A binder for this site on a two-component system response regulator from an unclassified Bradyrhizobium must satisfy two kinds of chemistry. Nonpolar side chains on a target helix lie close to acidic and basic groups, and covering the former risks stripping water from the latter.

Target sequence: MPLVFVVDDDTDVIVSLRFLLETEGFSVRTFRSADSLLNAITMDGADCLMIDHRMPGMRGVDLAGLLRERDIDTPIILIAGHPDTSIPAKAAAAGIRHVLVKPACRGRLSGHIWDAISSDSRAFAR

Starting binder: PSKFKKLLKEFAKILKKIRKRPGNGKSEVSKEFLKDAGVALLERMEDENVDPSDVDPKELEEAKKFVEEQ

The two are predicted to dock like this:
């Protein structure tokens, strides 16, 4: 059962998203801050990270970049509330292949998670 | 399955909380995720042939209505 780490500072979003993912068969850990995510992913690891872009103090793309600088290669799905022309370039620089614009993109969220896990080039190293 | 009774109760609890915060963009994101969860939950109950008497009928009807209203 894949383990998904979710970071989002909005309590209602994180509760709804966790419930959705658990209902679809994922194991989920939730984090309300970049620092708590960084500690947990370093210690325990995860199969996929879902990162909200708009968080206080640090944008999701900047957190993704920090993870890559620390050699954490876990697949990342970035969740954005609105299109921002700068997000695709910064996401590509951080190796993010999946950007989901809220509300829902096409297809189920579980499909996007499985695609991220299976299509990640780092899967060959694991 | 008592797991579906628990899941429907949790669904109803989350829905009640989200409805207390109408009219902002963050609440719409939360509702969309909850709608997707409701669809997934109802599909699993159908696939596993869950007896409707094993769950709270008001909670089941509320979930069905919310999924269709979105």
């Amino acid at each position: 059962m894949p383990l998904v780490f979710v970071v989002d500072d909005d309590t209602d979003v994180i509760v709804s998203l966790r419930f959705l993912l658990e209902t679809e068969g994922f194991s989920v850990r939730t984090f309300r801050s970049a620092d708590s995510l960084l500690n947990a992913i370093t210690m325990d690891g995860a199969d996929c990270l879902m990162i909200d872009h708009r968080m206080p103090g640090m944008r999701g793309v900047d957190l993704a970049g920090l993870l890559r600088e620390r050699d954490i290669d876990t697949p990342i799905i970035l969740i954005a509330g609105h299109p921002d022309t700068s997000i695709p370039a910064k996401a590509a620089a951080a190796g993010i292949r999946h950007v989901l614009v809220k509300p829902a993109c096409r297809g189920r969220l579980s499909g996007h998670i499985w695609d991220a896990i299976s299509s990640d080039s780092r899967a060959f190293a694991r | 399955p008592s797991k579906f009774k628990k899941l429907l109760k949790e669904f109803a609890k989350i829905l009640k909380k989200i409805r207390k915060r109408p009219g902002n963009g963050k609440s719409e994101v939360s509702k969309e995720f909850l709608k997707d969860a409701g669809v997934a939950l109802l599909e699993r109950m159908e696939d596993e042939n869950v007896d409707p008497s094993d769950v709270d009928p008001k909670e089941l009807e509320e979930a069905k209505k919310f999924v269709e209203e979105q």

All structures and outcomes here are computed, with effects on binding inferred from models of the complex rather than measured. In the starting model, binder helix 1 lies against target V15 and F19, the following loop meets target D10 and D12, and helix 2 covers target V13, S16, L17 and L20. Each round mutates the parent, the best binder up to that point, and is compared with it.

## Round 1: E32S

E32S, in helix 2, gives a predicted gain and is carried forward. The glutamate rests against target P103, and serine keeps that contact while adding a hydrogen bond to target K102. A small side chain may simply fit better here, so the new bond need not be the cause.

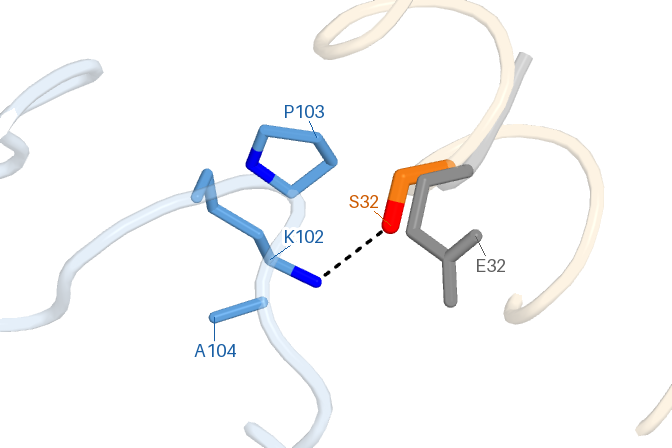
E32S beside target K102, P103 and A104, with the old side chain in gray, the new one in orange and target residues in blue. Only one of the repeated predictions is pictured each time, with dashes for its possible hydrogen bonds; only those that persist from model to model count as bonds in the text.

## Round 2: F33K

F33K, in helix 2, causes a large predicted loss and is discarded. Phenylalanine sits among target V13, S16, L17, L20 and K102, whereas the lysine variant cannot be placed reliably. A flexible, charged side chain is probably costly to bury on this mostly nonpolar patch.

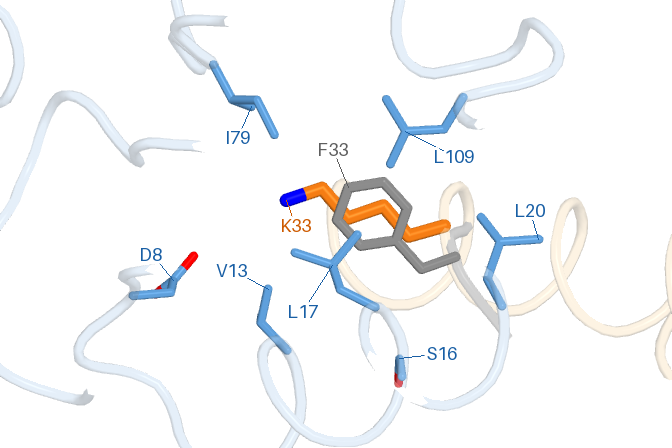
F33K among target V13, S16, L17, L20 and I79.

## Round 3: L41F

With L41F, in helix 2, predicted affinity is much lower, and the parent stands. Leucine only grazes target F19 and T23, and phenylalanine grazes T23 alone. These marginal contacts do not explain so large a loss.

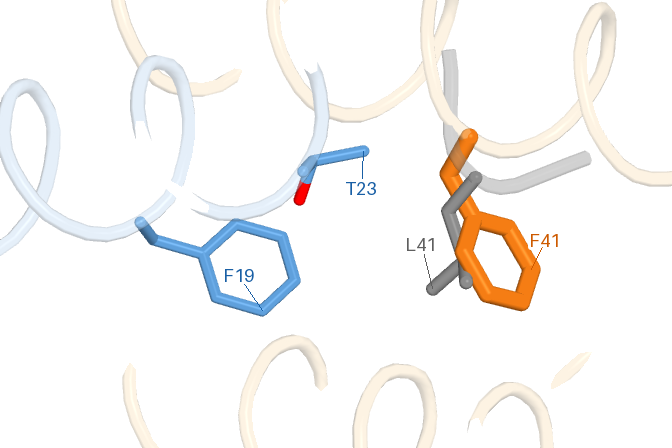
L41F near target F19 and T23.

## Round 4: F33H

F33H comes out about level in the prediction and is not adopted. Histidine stays against target S16, L17 and L20, gives up V13 and K102, and hydrogen-bonds to S16 and the L17 backbone. Elsewhere, binder S30 gains hydrogen bonds while binder K26 loses its salt bridge to target D8. Taken with F33K, this suggests that the patch accepts some polarity if it comes on a flat ring.

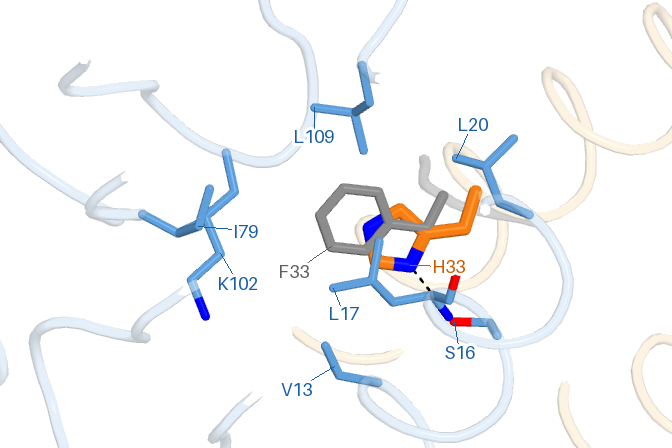
F33H with target V13, S16, L17, L20 and K102.

## Round 5: V29L

V29L, in helix 2, comes out ahead in the prediction and joins E32S in the parent. Leucine keeps valine's contacts with target V13 and K102 and also reaches target I79. The longer side chain plausibly fills nonpolar space that valine leaves open.

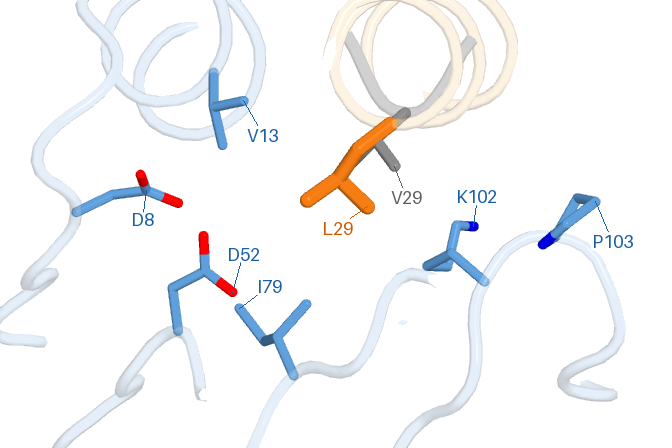
V29L with target V13, I79 and K102.

## Round 6: E10R

Predicted affinity is essentially unchanged by E10R, in helix 1, so the parent is retained. Both side chains lie against target F19, and arginine adds a salt bridge to target E22. Such a pair may yield little because both charges are already well solvated when apart.

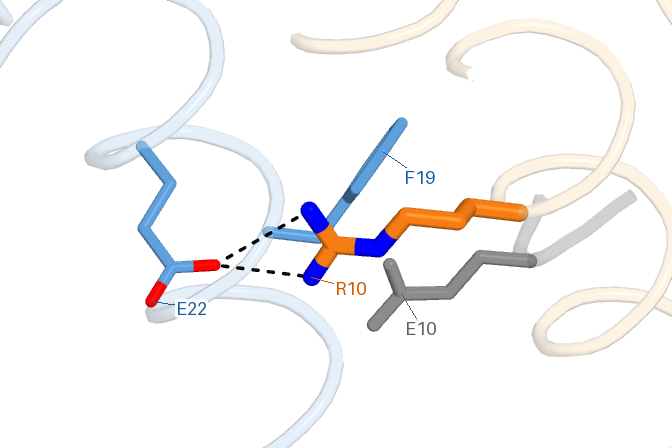
E10R beside target F19 and E22.

## Round 7: R21K

The loop mutation R21K is neutral in the prediction and is not kept. Lysine preserves the salt bridge to target D12 but loses arginine's packing against it, which suggests that the packing adds little.

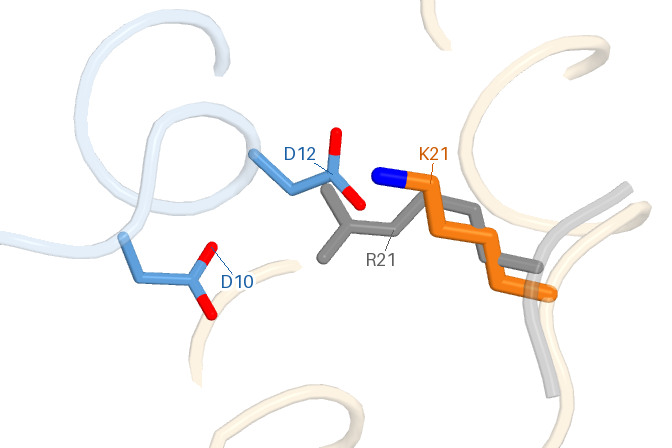
R21K near target D10 and D12.

## Round 8: L7Y+K26N+L34F

L7Y+K26N+L34F falls far behind in the prediction and is dropped. In the parent, loop residue K26 forms salt bridges with target D8, D9 and D52 and a hydrogen bond to the backbone of target R54, all of which asparagine loses. In helix 1, Y7 keeps target F19 and adds T23, while in helix 2, F34 presses on target S16 and F19, which leucine only brushes. Leaving the acidic cluster without its countercharge is a plausible cost, but the mutations' effects cannot be separated here.

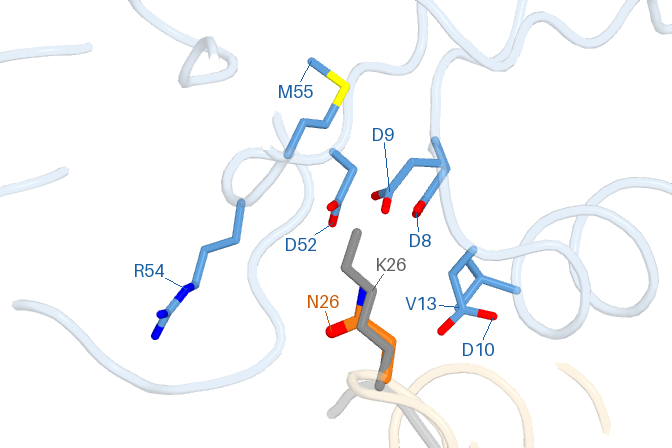
K26N with target D8, D9, D10, D52 and R54.

## Round 9: L34R

L34R makes no appreciable difference to predicted affinity, and leucine stays. Leucine skims target S16 and F19, and arginine only S16. Binder L41 gains contact with target F19, while losses include the salt bridge from binder R21 to target D12. Position 34 appears peripheral enough to tolerate a charge.

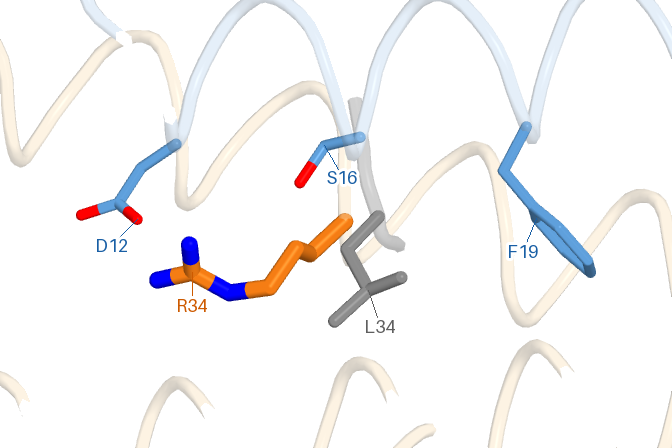
L34R near target D12, S16 and F19.

## Round 10: A40K

A40K, in helix 2, brings a predicted loss and is set aside. Alanine scarcely reaches target T23 and E24, whereas lysine lies against E24. Binder S32, F33 and D36 all lose interactions with target K102, as F33 picks up target L109 and D36 picks up target R106 and G107. The longer side chain may shift helix 2 into a less favorable position.

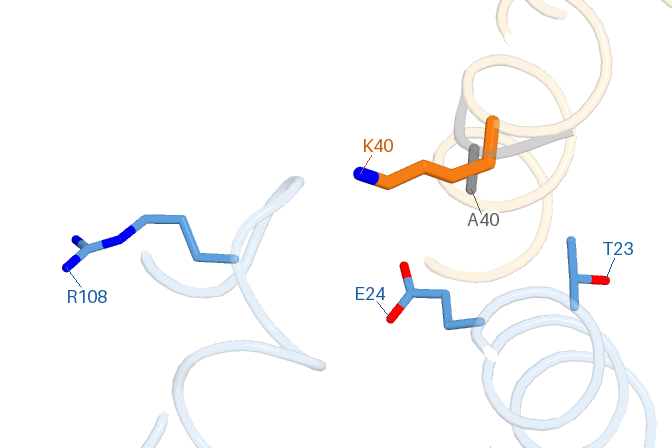
A40K with target T23, E24 and R108.

## Round 11: K26Y

Predicted affinity is lower with K26Y, so the parent keeps its lysine. Tyrosine rests on target D12, abandoning the salt bridges to target D8, D9 and D52 and the hydrogen bond to the R54 backbone. This single mutation supports the inference that the clustered carboxylates favor a positive partner.

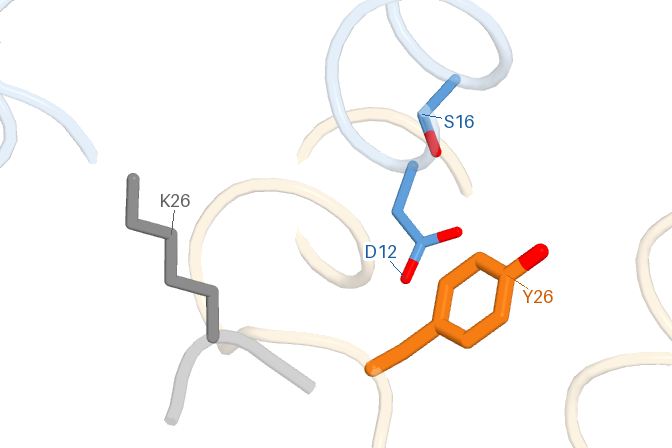
K26Y near target D12 and S16, with the old binder superposed on the new pose.

## Round 12: E10R+G23E+S27I

E10R+G23E+S27I yields a predicted gain and becomes the parent. Binder R10 keeps the contact with target F19 and pairs with E22, although it approaches the like-charged target R18. Positions 23 in the loop and 27 in helix 2 make no persistent target contact before or after, but binder N24 gains a hydrogen bond to target D12. Since E10R alone is neutral in round 6, the other mutations may help indirectly, perhaps by shaping the loop, though neither is tested alone.

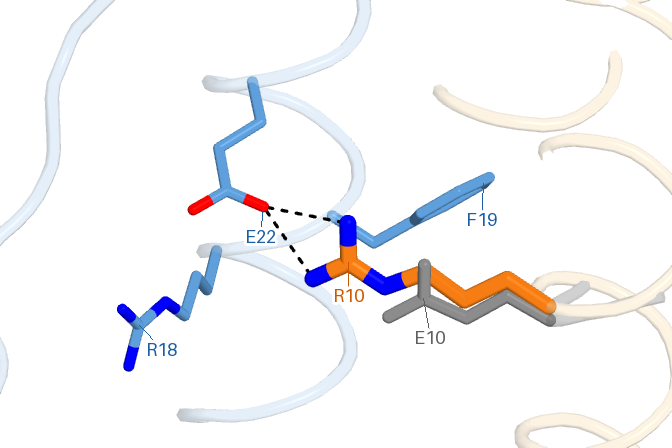
E10R with target R18, F19 and E22.

## Round 13: L7N+R10G+L34N

A large predicted loss follows L7N+R10G+L34N, and the parent is unchanged. In the parent, L7 and R10 lie against target F19 and L34 grazes target S16, but the variant has no dependable pose to compare. Reduced cover of F19 or a helix weakened by glycine could contribute, though no single mutation can be blamed.

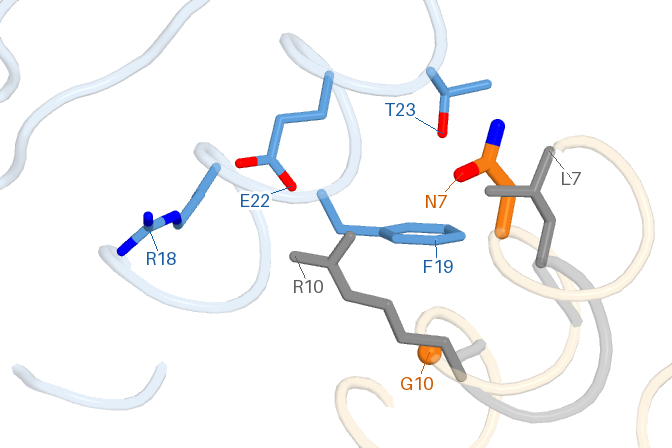
R10G and L7N near target R18, F19, E22 and T23, with the variant superposed on the parent's pose.

## Round 14: F11I

F11I, in helix 1, comes out far behind in the prediction and is rejected. The parent's phenylalanine contacts target F19, and with isoleucine the binder's placement becomes uncertain. Nonpolar character alone seems insufficient, as a shorter, branched side chain may not reproduce the ring's reach and shape.

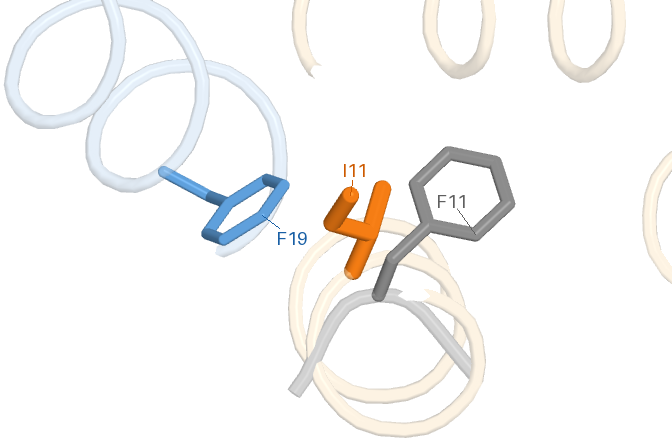
F11I beside target F19, with the variant overlaid on the parent's pose.

## Round 15: R10E

The reversion R10E leaves predicted affinity about the same, and arginine remains in the parent. Glutamate still touches target F19, losing both the salt bridge to E22 and the like-charge approach to R18. Binder K17 and R21 gain salt bridges to target D12 and D10, respectively. The gain in round 12 thus appears not to require R10.

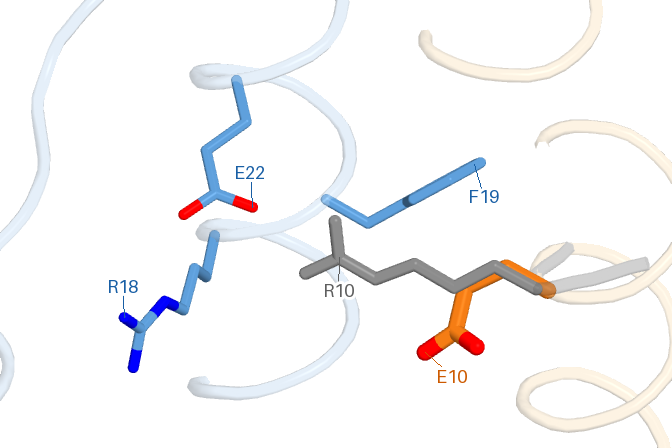
R10E with target R18, F19 and E22.

## Round 16: R10Q+S32A+E43Q

R10Q+S32A+E43Q roughly ties with the parent in the prediction and is not carried forward. Binder Q10 stays on target F19, A32 loses serine's hydrogen bond to target K102, and Q43, in helix 2, loses the salt bridge to target R108. Either these polar links matter little, or new salt bridges from binder K17 and R21 to target D12 and D10 compensate.

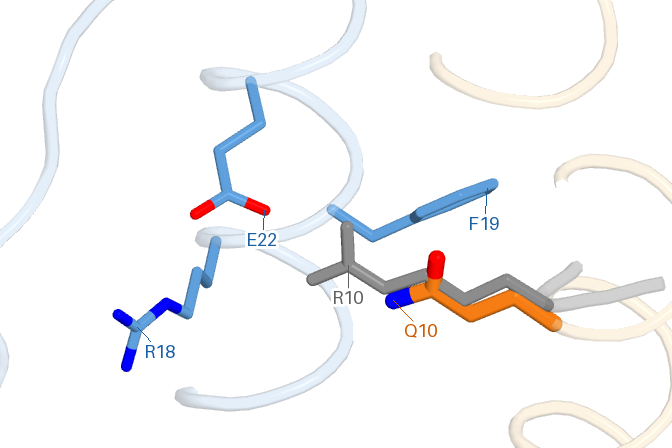
R10Q with target R18, F19 and E22.

## Round 17: I18L

I18L, in helix 1, produces no clear predicted change, so isoleucine stays. Both isomers lie against target D12, suggesting that this contact is insensitive to where the side chain branches.

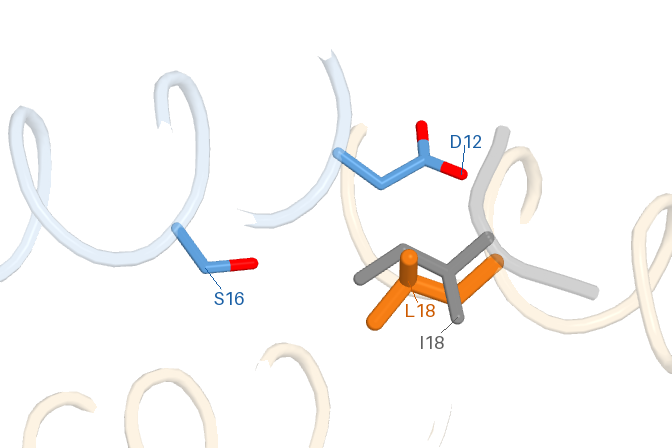
I18L near target D12 and S16.

## Round 18: L7F

Predicted affinity is much lower with L7F, which is discarded. Leucine contacts target F19, while the phenylalanine variant yields no trustworthy arrangement of the complex. An aromatic ring may be too bulky here, so L7Y could also have contributed to the loss in round 8.

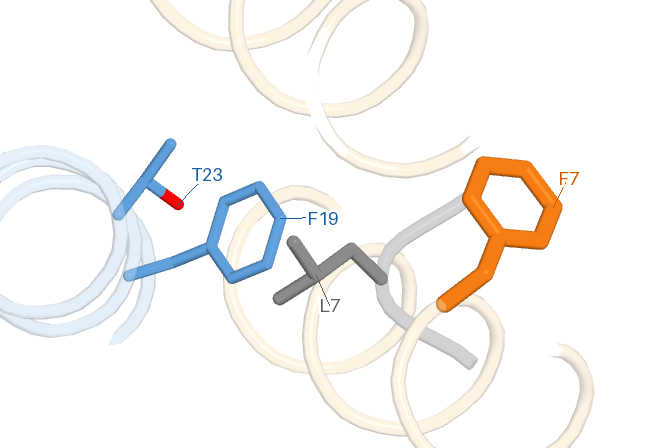
L7F near target F19 and T23, with the variant superposed on the parent's pose.

## Round 19: A37R

A37R, in helix 2, gives a large predicted loss and is not kept. The alanine methyl group sits against target F19 and L20, and the arginine variant has no reliable placement. There is probably too little room for a long, charged side chain at this close nonpolar contact.

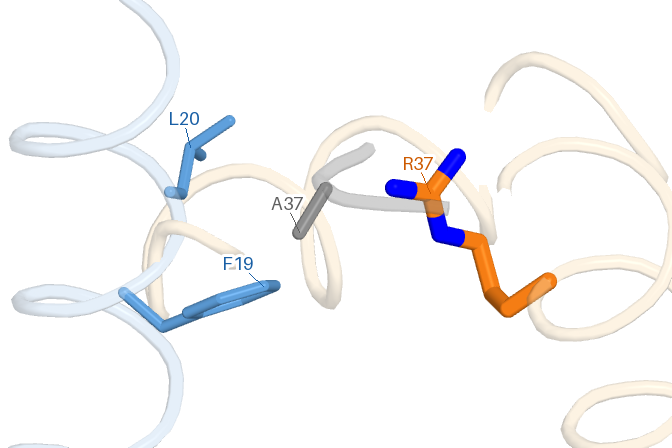
A37R beside target F19 and L20, with the variant overlaid on the parent's pose.

## The resulting binder

The best design is that of round 12, which carries E10R+G23E+S27I+V29L+E32S. It comes out far ahead of the starting binder in the prediction, with a confidently modelled interface.

Final sequence: PSKFKKLLKRFAKILKKIRKRPENGKIELSKSFLKDAGVALLERMEDENVDPSDVDPKELEEAKKFVEEQ

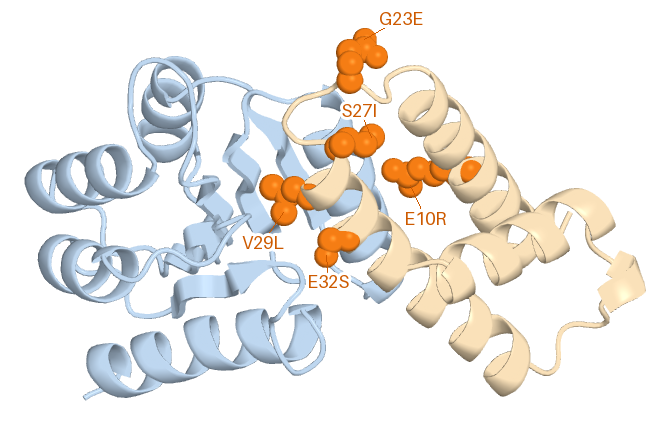
The final complex, with the target in pale blue, the binder in pale orange and side chains that differ from the start as orange spheres.

## What the target favors

The predictions favor a closely fitted nonpolar core. Binder L7, F11, I14 and A37 gather around target F19, with leucine preferred at 7, phenylalanine at 11 and the small alanine at 37 over the alternatives tried. Near target V13 and I79, they favor leucine at binder position 29 and a ring at 33, either phenylalanine or histidine.

Around this core, the models favor lysine at binder position 26, facing target D8, D9 and D52, and a small residue such as serine at 32. Binder E23 and I27 are worth retaining together, although their role is unresolved. Position 10 accepts glutamate, arginine or glutamine, and positions 18 and 21 accept conservative replacements.

The predictions argue against removing the charge at 26, placing long cationic side chains at 33, 37 or 40, losing the ring at 11, or enlarging leucine to phenylalanine at 7 or 41.